# Fitting a nanobody to a cold-shock domain

A lone tryptophan sits on a β-strand of our target, a bacterial cold-shock domain (CSD) protein, near a tyrosine and a pair of phenylalanines.

Target sequence: MEHGTVKWFNAEKGYGFITREDGSDVFVHFSAIQGDGYKTLEEGQSVTFDIEESDRGPQAVNVVKD

Starting nanobody: QVQLQESGGGLVQPGGSLRLSCAASGFTIGDGFMYWVRQAPEKGLEWVSTIFGPENYIYYKESVKGRFTVSRDNAKNTLYLQMNSLKPEDAAQYYCATDDPDSRPFTMSYRGQGTQVTVSS

A model of the two together, with the target as the first chain:
């Protein structure tokens, strides 16, 4: 489980990037956003998430707005 | 009319280096996701690396991290893969790929014909 900050999120396309604590960025798709609210993120939003390694590269999963 | 053309493959000894090129036309390579993938005989496509956007978000498969370097030349609309310290398990047909702009990322809808990398001892 990691903490990070949303770098940007395109609500029309449904994806964006989260800046990790080490300064690197990781991809996030809207389907990984948890909770009952909107499946969107805003630039600068603090989030908690996991990293899923896949045969297509790392992605943020289980993303919760802080 | 997205088109991708890979080149630069060849035969190398273990520990050798190759630089692959991917010439793109019909779109600007700096605006979206691009990928290097590979396929060994009797295996499916394997993701190798991703590069995205003007800010150069770059990711590598763990087994190639530190040995492979992705770069691009926007003036030539060309993506590169510098492969160092090549191992027999790196032998494959290498492809560059990109997504349909209307699809979610990582669909890899477009790819070229590939270029063969052979590593023999």
């Amino acid at each position: 489980m990691e903490h990070g900050t949303v770098k940007w999120f395109n609500a029309e396309k449904g994806y964006g990037f989260i800046t990790r604590e080490d300064g690197s960025d990781v991809f996030v798709h809207f389907s990984a956003i948890q909770g009952d609210g909107y499946k969107t993120l805003e630039e600068g939003q603090s989030v908690t998430f996991d990293i899923e390694e896949s045969d297509r590269g790392p992605q943020a999963v289980n993303v919760v707005k802080d | 009319q997205v088109q991708l053309q890979e080149s630069g493959g060849g035969l190398v000894q273990p520990g050798g280096s190759l630089r692959l090129s991917c010439a793109a036309s019909g779109f600007t390579i700096g605006d979206g996701f691009m990928y290097w993938v590979r396929q060994a005989p009797e295996k499916g496509l394997e993701w190798v690396s991703t590069i995205f956007g003007p800010e150069n978000y770059i990711y590598y498969k763990e087994s190639v991290k530190g040995r492979f370097t992705v770069s691009r030349d926007n003036a030539k609309n060309t993506l590169y893969l510098q492969m160092n310290s090549l191992k027999p398990e790196d032998a494959a047909q290498y492809y560059c790929a990109t997504d349909d702009p209307d699809s979610r990322p990582f669909t890899m809808s477009y790819r070229g014909q590939g270029t063969q990398v052979t590593v023999s001892s």

All structures and binding effects here come from computation, not measurement. Each trial edits the running best, which begins as the starting nanobody. Edited residues always belong to the binder, whose three binding loops are CDR1, CDR2 and CDR3. Numbering is sequential along each chain and follows no antibody scheme.

## The CDR2 and CDR3 loops

Problem 1. Which way does affinity move with tyrosine 57 to phenylalanine and tyrosine 59 to phenylalanine, both in CDR2?

Solution. Nowhere much; predicted affinity stays about level. Each ring loses a hydroxyl, but neither design has a reliable docked position from which to read contacts. The start remains the running best.

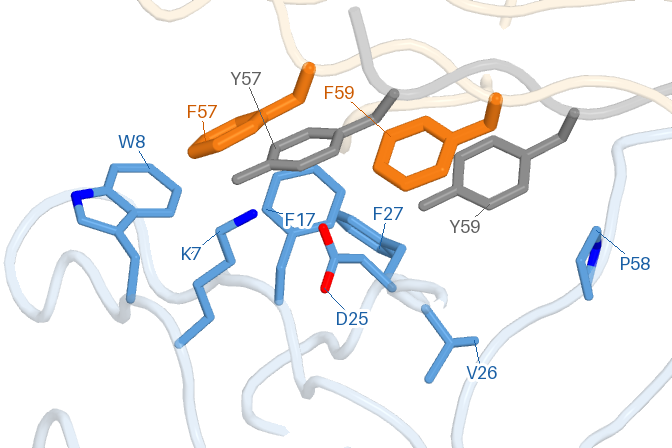
Tyrosines 57 and 59 to phenylalanine, with old side chains gray, new ones orange, and target residues, including Trp8 and Phe17, blue. Only one of the repeated predictions is pictured each time, with dashes for its possible hydrogen bonds; only those that persist from model to model count as bonds in the text.

Problem 2. Does tyrosine 59 to tryptophan cost us any binding?

Solution. No real cost; predicted binding holds. The larger ring leaves the binder's placement uncertain, and the edit is dropped.

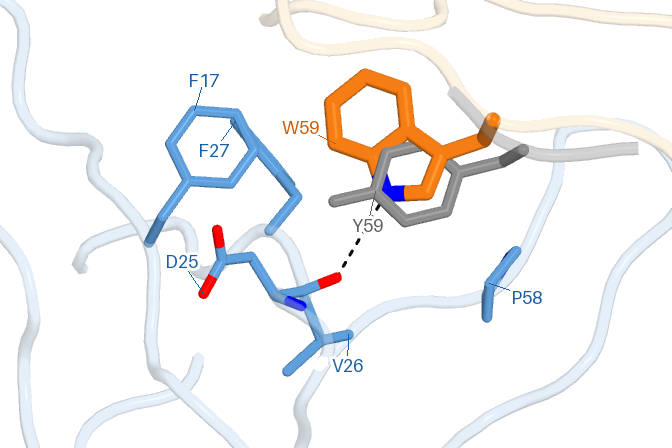
Tyrosine 59 to tryptophan, near target Phe17, Asp25 and Phe27.

Problem 3. Is binding better after arginine 104 to threonine, in CDR3, or not?

Solution. Not better; the prediction is essentially unchanged. Removing this long, positive side chain yields no dependable complex, so we keep the start.

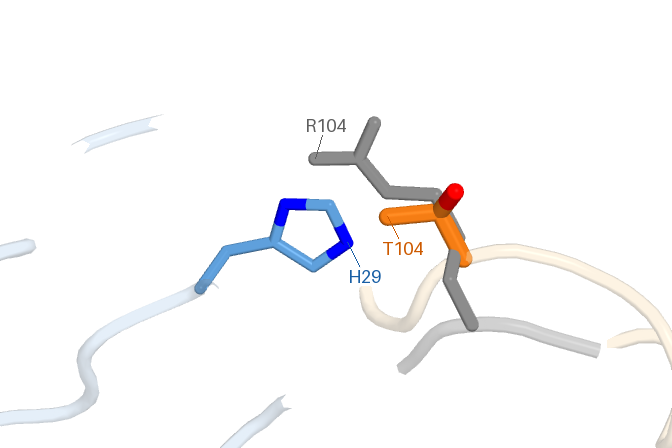
Arginine 104 to threonine, beside target His29.

Problem 4. Evaluate phenylalanine 52 to valine in CDR2 with phenylalanine 106 to tyrosine in CDR3: better binder, worse, or equivalent?

Solution. A better binder, as modelled. A credible complex appears, with Val52 against target Phe17 and Tyr106 against target Phe27. Covering exposed aromatic rings with nonpolar surface plausibly helps, though neither edit can be credited alone. Both enter the running best.

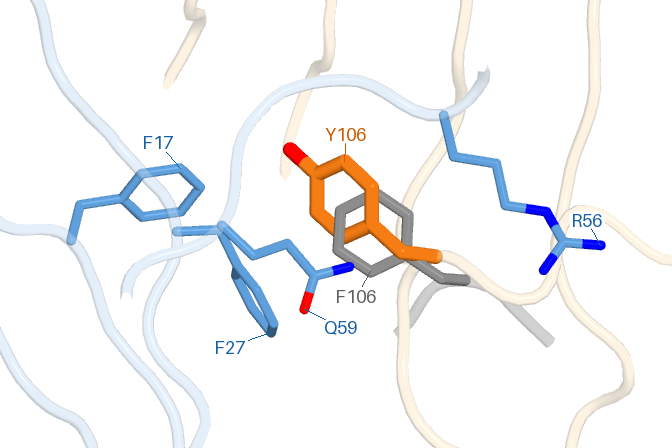
Phenylalanine 106 to tyrosine, with target Phe17, Phe27, Arg56 and Gln59.

## The aromatic face and its rim

Problem 5. Tell me whether glutamate 55 to tyrosine, in CDR2, leaves binding better or worse than the running best.

Solution. Neither; predicted binding looks about equal. Glu55 has no lasting contact, whereas tyrosine reaches target Trp8, and binder Trp47 and Thr50 gain hydrogen bonds to the backbone of target Arg56. These additions bring no clear benefit, and Glu55 stays.

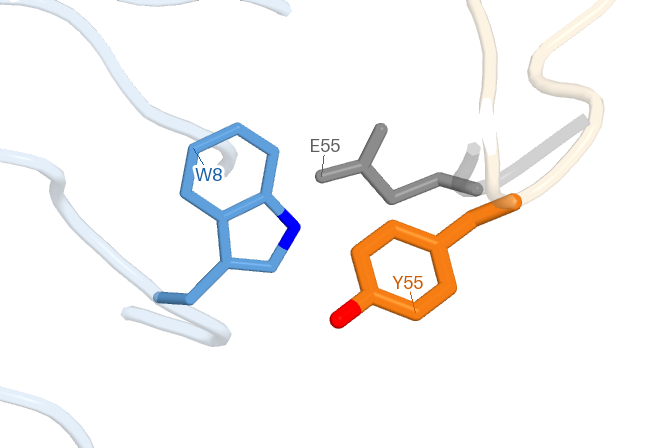
Glutamate 55 to tyrosine by target Trp8, with the old binder overlaid on the new pose.

Problem 6. Which direction does affinity take with tyrosine 59 to methionine and, in CDR3, threonine 107 to glutamine?

Solution. It stays roughly put in the prediction. Methionine keeps tyrosine's contacts with target Phe17 and Asp25 and adds Val26, suggesting that position 59 can do without a ring. Either residue at 107 only grazes target Arg56. Neither edit is kept.

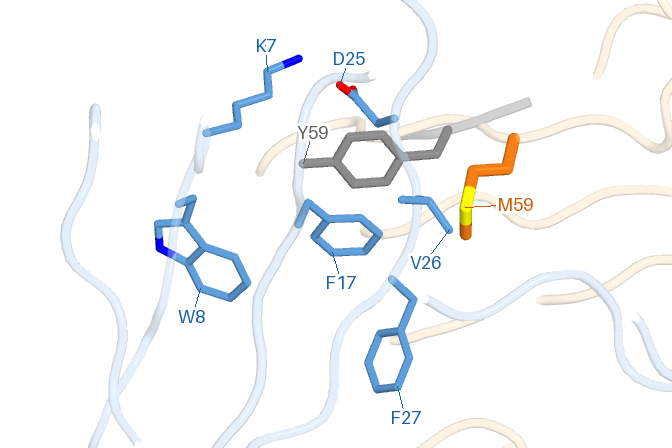
Tyrosine 59 to methionine, near target Phe17, Asp25 and Val26.

Problem 7. Does phenylalanine 33 to alanine, in CDR1, cost us anything?

Solution. Yes, a great deal of predicted binding. Phe33 nestles against target Tyr15, Phe17 and Phe27; with alanine, the binder cannot be placed reliably. A methyl group probably cannot span that aromatic cluster. Phe33 stays.

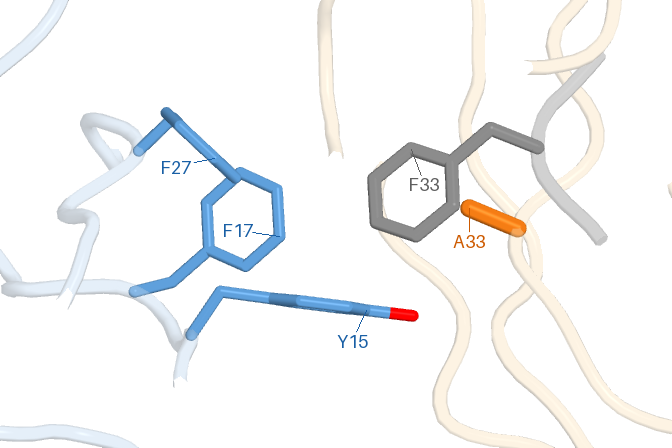
Phenylalanine 33 to alanine, facing target Tyr15, Phe17 and Phe27.

Problem 8. Is binding better after glutamate 55 to arginine and arginine 104 to aspartate?

Solution. No, it is predicted to be worse. Arg104 lies against target His29 and hydrogen-bonds to target Gln59, while Glu55 has no consistent partner. Reversing both charges leaves the docking uncertain, and this trial alone cannot apportion blame. Both edits are dropped.

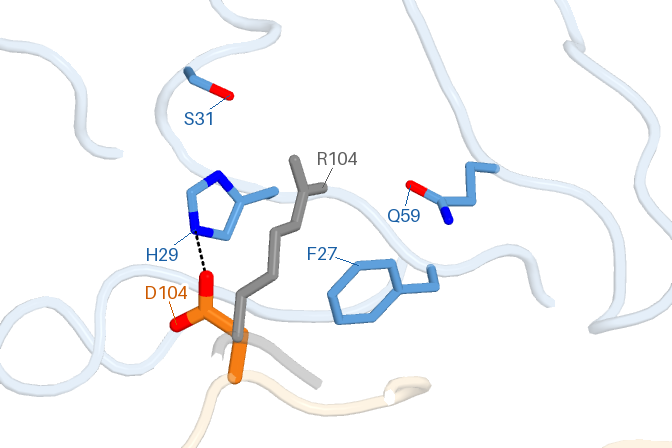
Arginine 104 to aspartate, near target His29 and Gln59.

Problem 9. Evaluate glutamate 55 to threonine: better, worse, or equivalent?

Solution. A worse binder, by prediction. The variant has no trustworthy placement, and since Glu55 holds no steady contact, the contacts do not explain the loss. We retain glutamate.

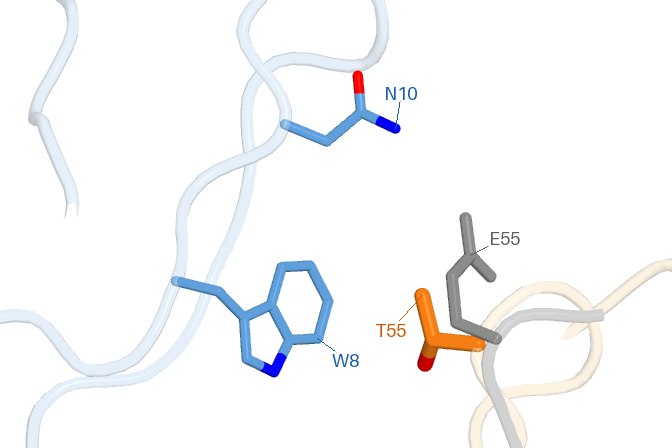
Glutamate 55 to threonine by target Trp8 and Asn10, with the variant overlaid on the earlier pose.

## Around target Phe27 and His29

Problem 10. Tell me whether arginine 104 to aspartate, on its own, leaves binding better or worse.

Solution. Neither; computed binding is about equal. Aspartate still touches target His29 and hydrogen-bonds to it in place of target Gln59, while binder Tyr59 loses target Asp25. One polar contact may substitute for the other. This points to Arg55, alone or in combination, as the trouble in trial 8. Arg104 stays.

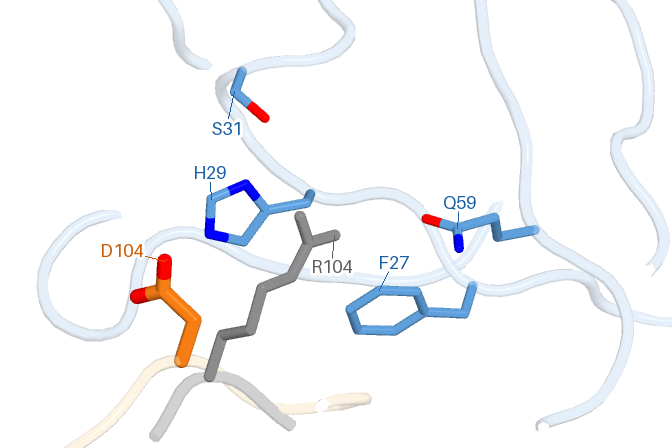
Arginine 104 to aspartate, with target Phe27, His29, Ser31 and Gln59.

Problem 11. Which way does affinity move with tyrosine 106 to serine?

Solution. Downward, in the model. Tyr106 rests on target Phe27, and the serine variant has no well-defined complex. Serine offers a hydroxyl without a ring, so the ring's packing probably matters. We keep Tyr106.

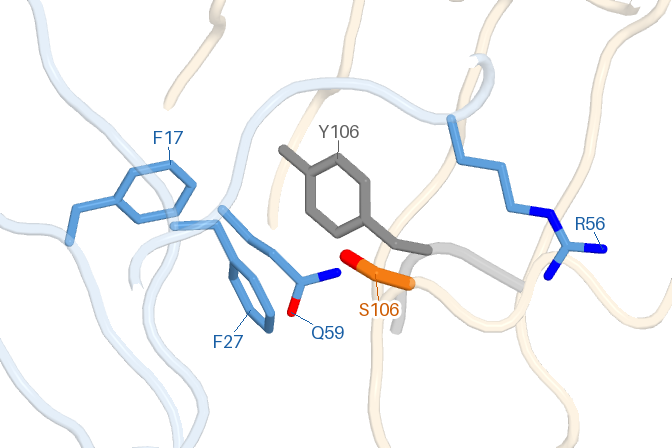
Tyrosine 106 to serine, near target Phe17, Phe27 and Arg56.

Problem 12. Does returning valine 52 to phenylalanine, with proline 105 to leucine in CDR3, cost any binding?

Solution. No; predicted binding roughly holds. Phe52 extends valine's contact with target Phe17 to Trp8 and Tyr15, but Leu105 gives up proline's packing against target Tyr15 and Phe27 and merely brushes His29.

Elsewhere, binder Tyr35, Trp47 and Thr50 gain contacts with target Arg56, while Tyr57 loses target Trp8 and Arg104 loses target His29 and Gln59. Gains and losses may cancel. Neither edit is carried forward.

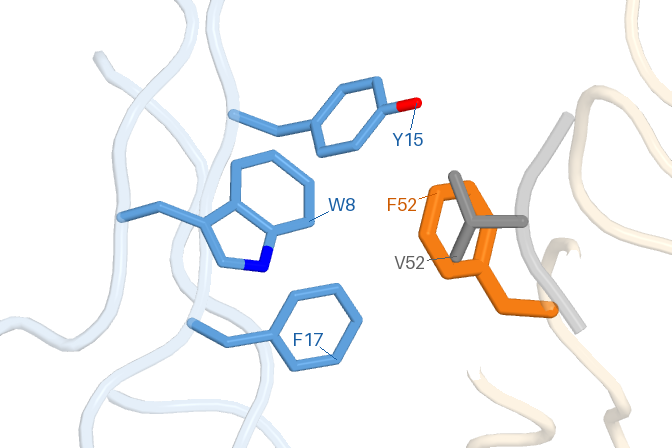
Valine 52 to phenylalanine, with target Trp8, Tyr15 and Phe17.

## Across the target's strands and neighbouring loop

Problem 13. Is binding better after glycine 30 to lysine, in CDR1, and tyrosine 57 to arginine?

Solution. No, modelled binding is worse. Position 30 makes no stable contact either way. Arg57 trades tyrosine's contact with target Trp8 for packing on target Phe17 and Asp25, forming a salt bridge with the latter. It also approaches the positive target Lys7, and binder Arg104 loses its hydrogen bond to target Gln59. Repulsion and lost contacts may outweigh the salt bridge. Both edits are dropped.

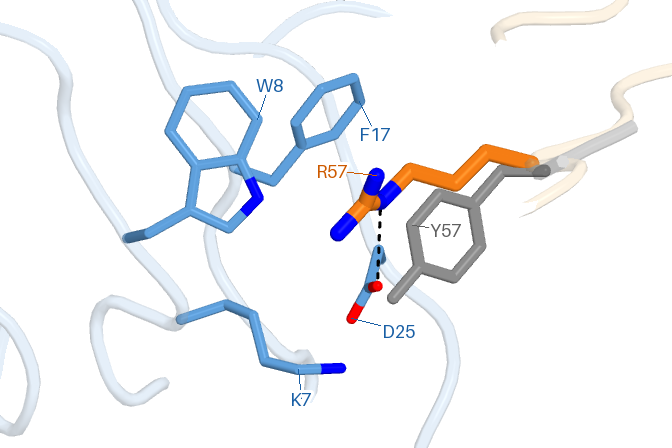
Tyrosine 57 to arginine among target Lys7, Trp8, Phe17 and Asp25, with the old binder overlaid on the new pose.

Problem 14. Evaluate phenylalanine 33 to valine: better, worse, or equivalent?

Solution. A worse binder, as computed. Phenylalanine's packing on the target's aromatic cluster gives way to an uncertain placement. Valine is nonpolar but short, so hydrophobicity alone seems insufficient. Phe33 remains.

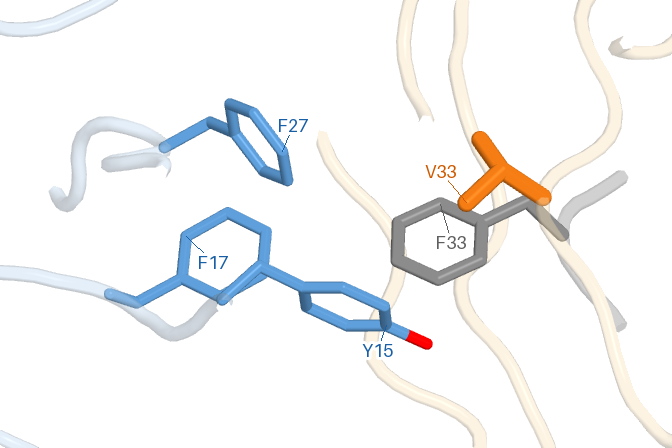
Phenylalanine 33 to valine, opposite target Tyr15, Phe17 and Phe27.

Problem 15. Tell me whether glutamate 55 to serine with threonine 107 to tryptophan leaves binding better or worse.

Solution. Far worse, in the prediction. Glu55 has no regular partner, Thr107 only skims target Arg56, and the variant docks unconvincingly. Tryptophan might crowd that target loop, or shortening residue 55 might hurt, but the contacts cannot decide. We keep neither edit.

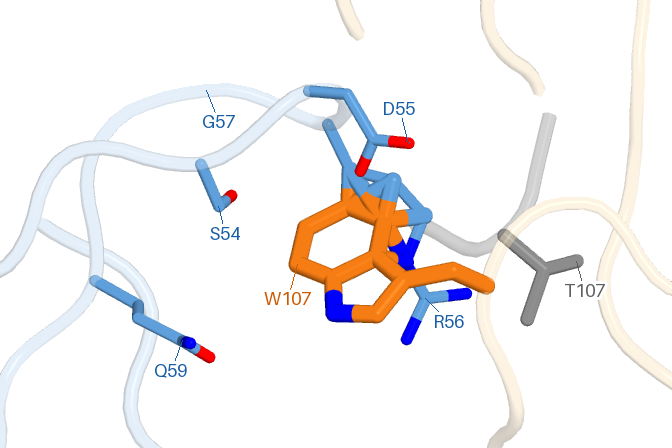
Threonine 107 to tryptophan, near target Asp55, Arg56 and Gly57.

Problem 16. Which direction does affinity take with phenylalanine 33 to threonine?

Solution. Steeply downward, as predicted. The ring that meets target Tyr15, Phe17 and Phe27 is gone, and no reliable complex remains. Threonine resembles valine in shape, so its polar hydroxyl may account for the larger loss. The edit is discarded.

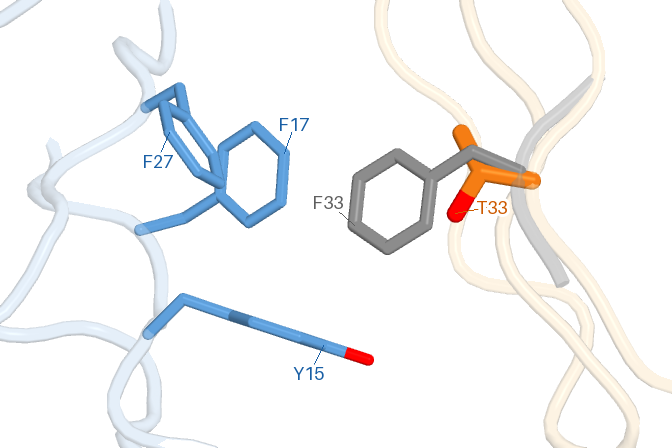
Phenylalanine 33 to threonine by target Tyr15, Phe17 and Phe27, with the variant overlaid on the earlier pose.

Problem 17. Do tyrosine 57 to valine and arginine 104 to serine cost us anything?

Solution. Yes, predicted binding falls. Tyr57 meets target Trp8, and Arg104 meets target His29 and Gln59; with both shortened, the docking is doubtful. Since 104 tolerates aspartate, the missing ring is the likelier cause, though it is not tested alone. Both edits are dropped.

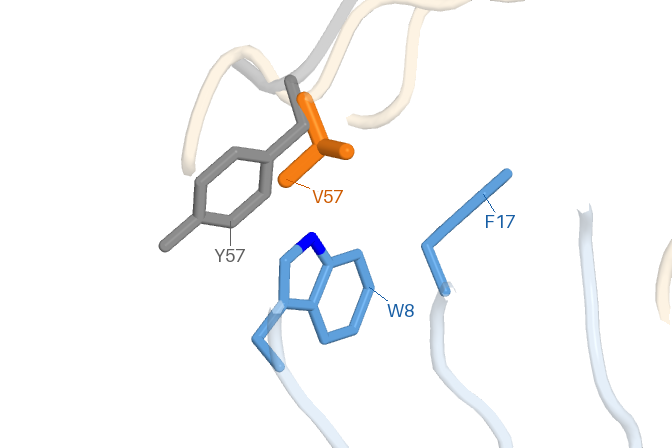
Tyrosine 57 to valine by target Trp8 and Phe17, with the variant overlaid on the earlier pose.

## CDR2 beside target Trp8

Problem 18. Is binding better after tyrosine 57 to phenylalanine, or not?

Solution. Better, yes, in the model. Both rings lie against target Trp8, and binder Val52 loses its contact with target Phe17, so the contacts do not explain the gain. Perhaps a ring without a hydroxyl is easier to bury. Phe57 joins the running best. In trial 1, with another background and a companion edit, it shows no such benefit.

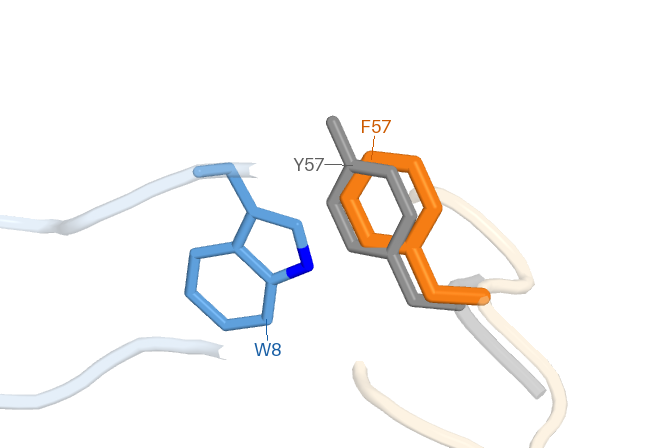
Tyrosine 57 to phenylalanine, beside target Trp8.

Problem 19. Evaluate tyrosine 59 to threonine: better binder, worse, or equivalent?

Solution. A far better binder, by prediction. Tyr59 hydrogen-bonds to target Trp8 and touches target Phe17 and Asp25; threonine keeps only Phe17. However, Val52 regains target Phe17, Glu55 reaches target Trp8, and Phe57 adds target Lys7. The smaller side chain may let the rest of CDR2 settle closer. Thr59 is kept.

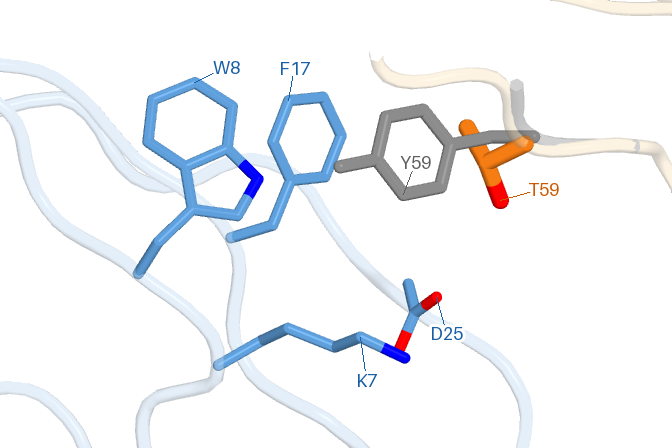
Tyrosine 59 to threonine, with target Lys7, Trp8, Phe17 and Asp25.

## The whole interface

The best design overall is: QVQLQESGGGLVQPGGSLRLSCAASGFTIGDGFMYWVRQAPEKGLEWVSTIVGPENFITYKESVKGRFTVSRDNAKNTLYLQMNSLKPEDAAQYYCATDDPDSRPYTMSYRGQGTQVTVSS

It carries phenylalanine 52 to valine, tyrosine 57 to phenylalanine, tyrosine 59 to threonine and phenylalanine 106 to tyrosine. It is predicted to bind far better than the start, through a confidently modelled interface.

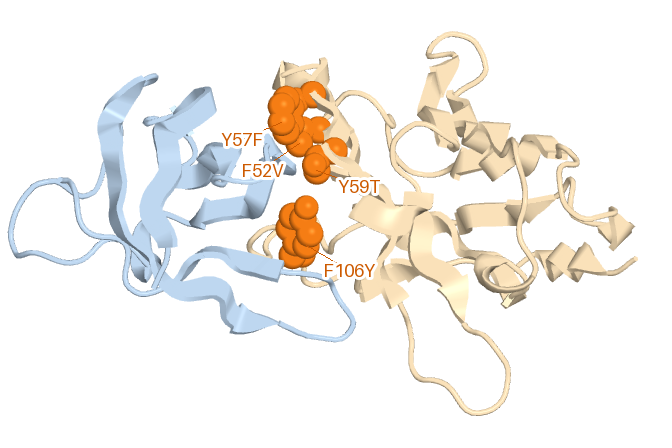
The final complex, with the target pale blue, the binder pale orange, and side chains that differ from the start as orange spheres.

The predictions favor covering the target's aromatic face with rings: binder Phe33 on target Tyr15, Phe17 and Phe27, Tyr106 on target Phe27, and Phe57 on target Trp8 and its neighbours. Beside Phe57 they favor a compact threonine at 59, with Val52 and Pro105 adding nonpolar packing. Binder Leu45, Trp47, Thr107 and Met108 engage the target's Asp55 and Arg56, although none is tested alone.

At the rim, position 104 accepts arginine or aspartate. Position 55 tolerates tyrosine but gives no reason to abandon glutamate, which ends up touching target Trp8 and hydrogen-bonding to target Asn10.

The predictions disfavor small side chains at 33, serine at 106 and threonine at 55. On the weaker evidence of paired edits, they also discourage arginine or serine at 55, arginine or valine at 57, and tryptophan at 107.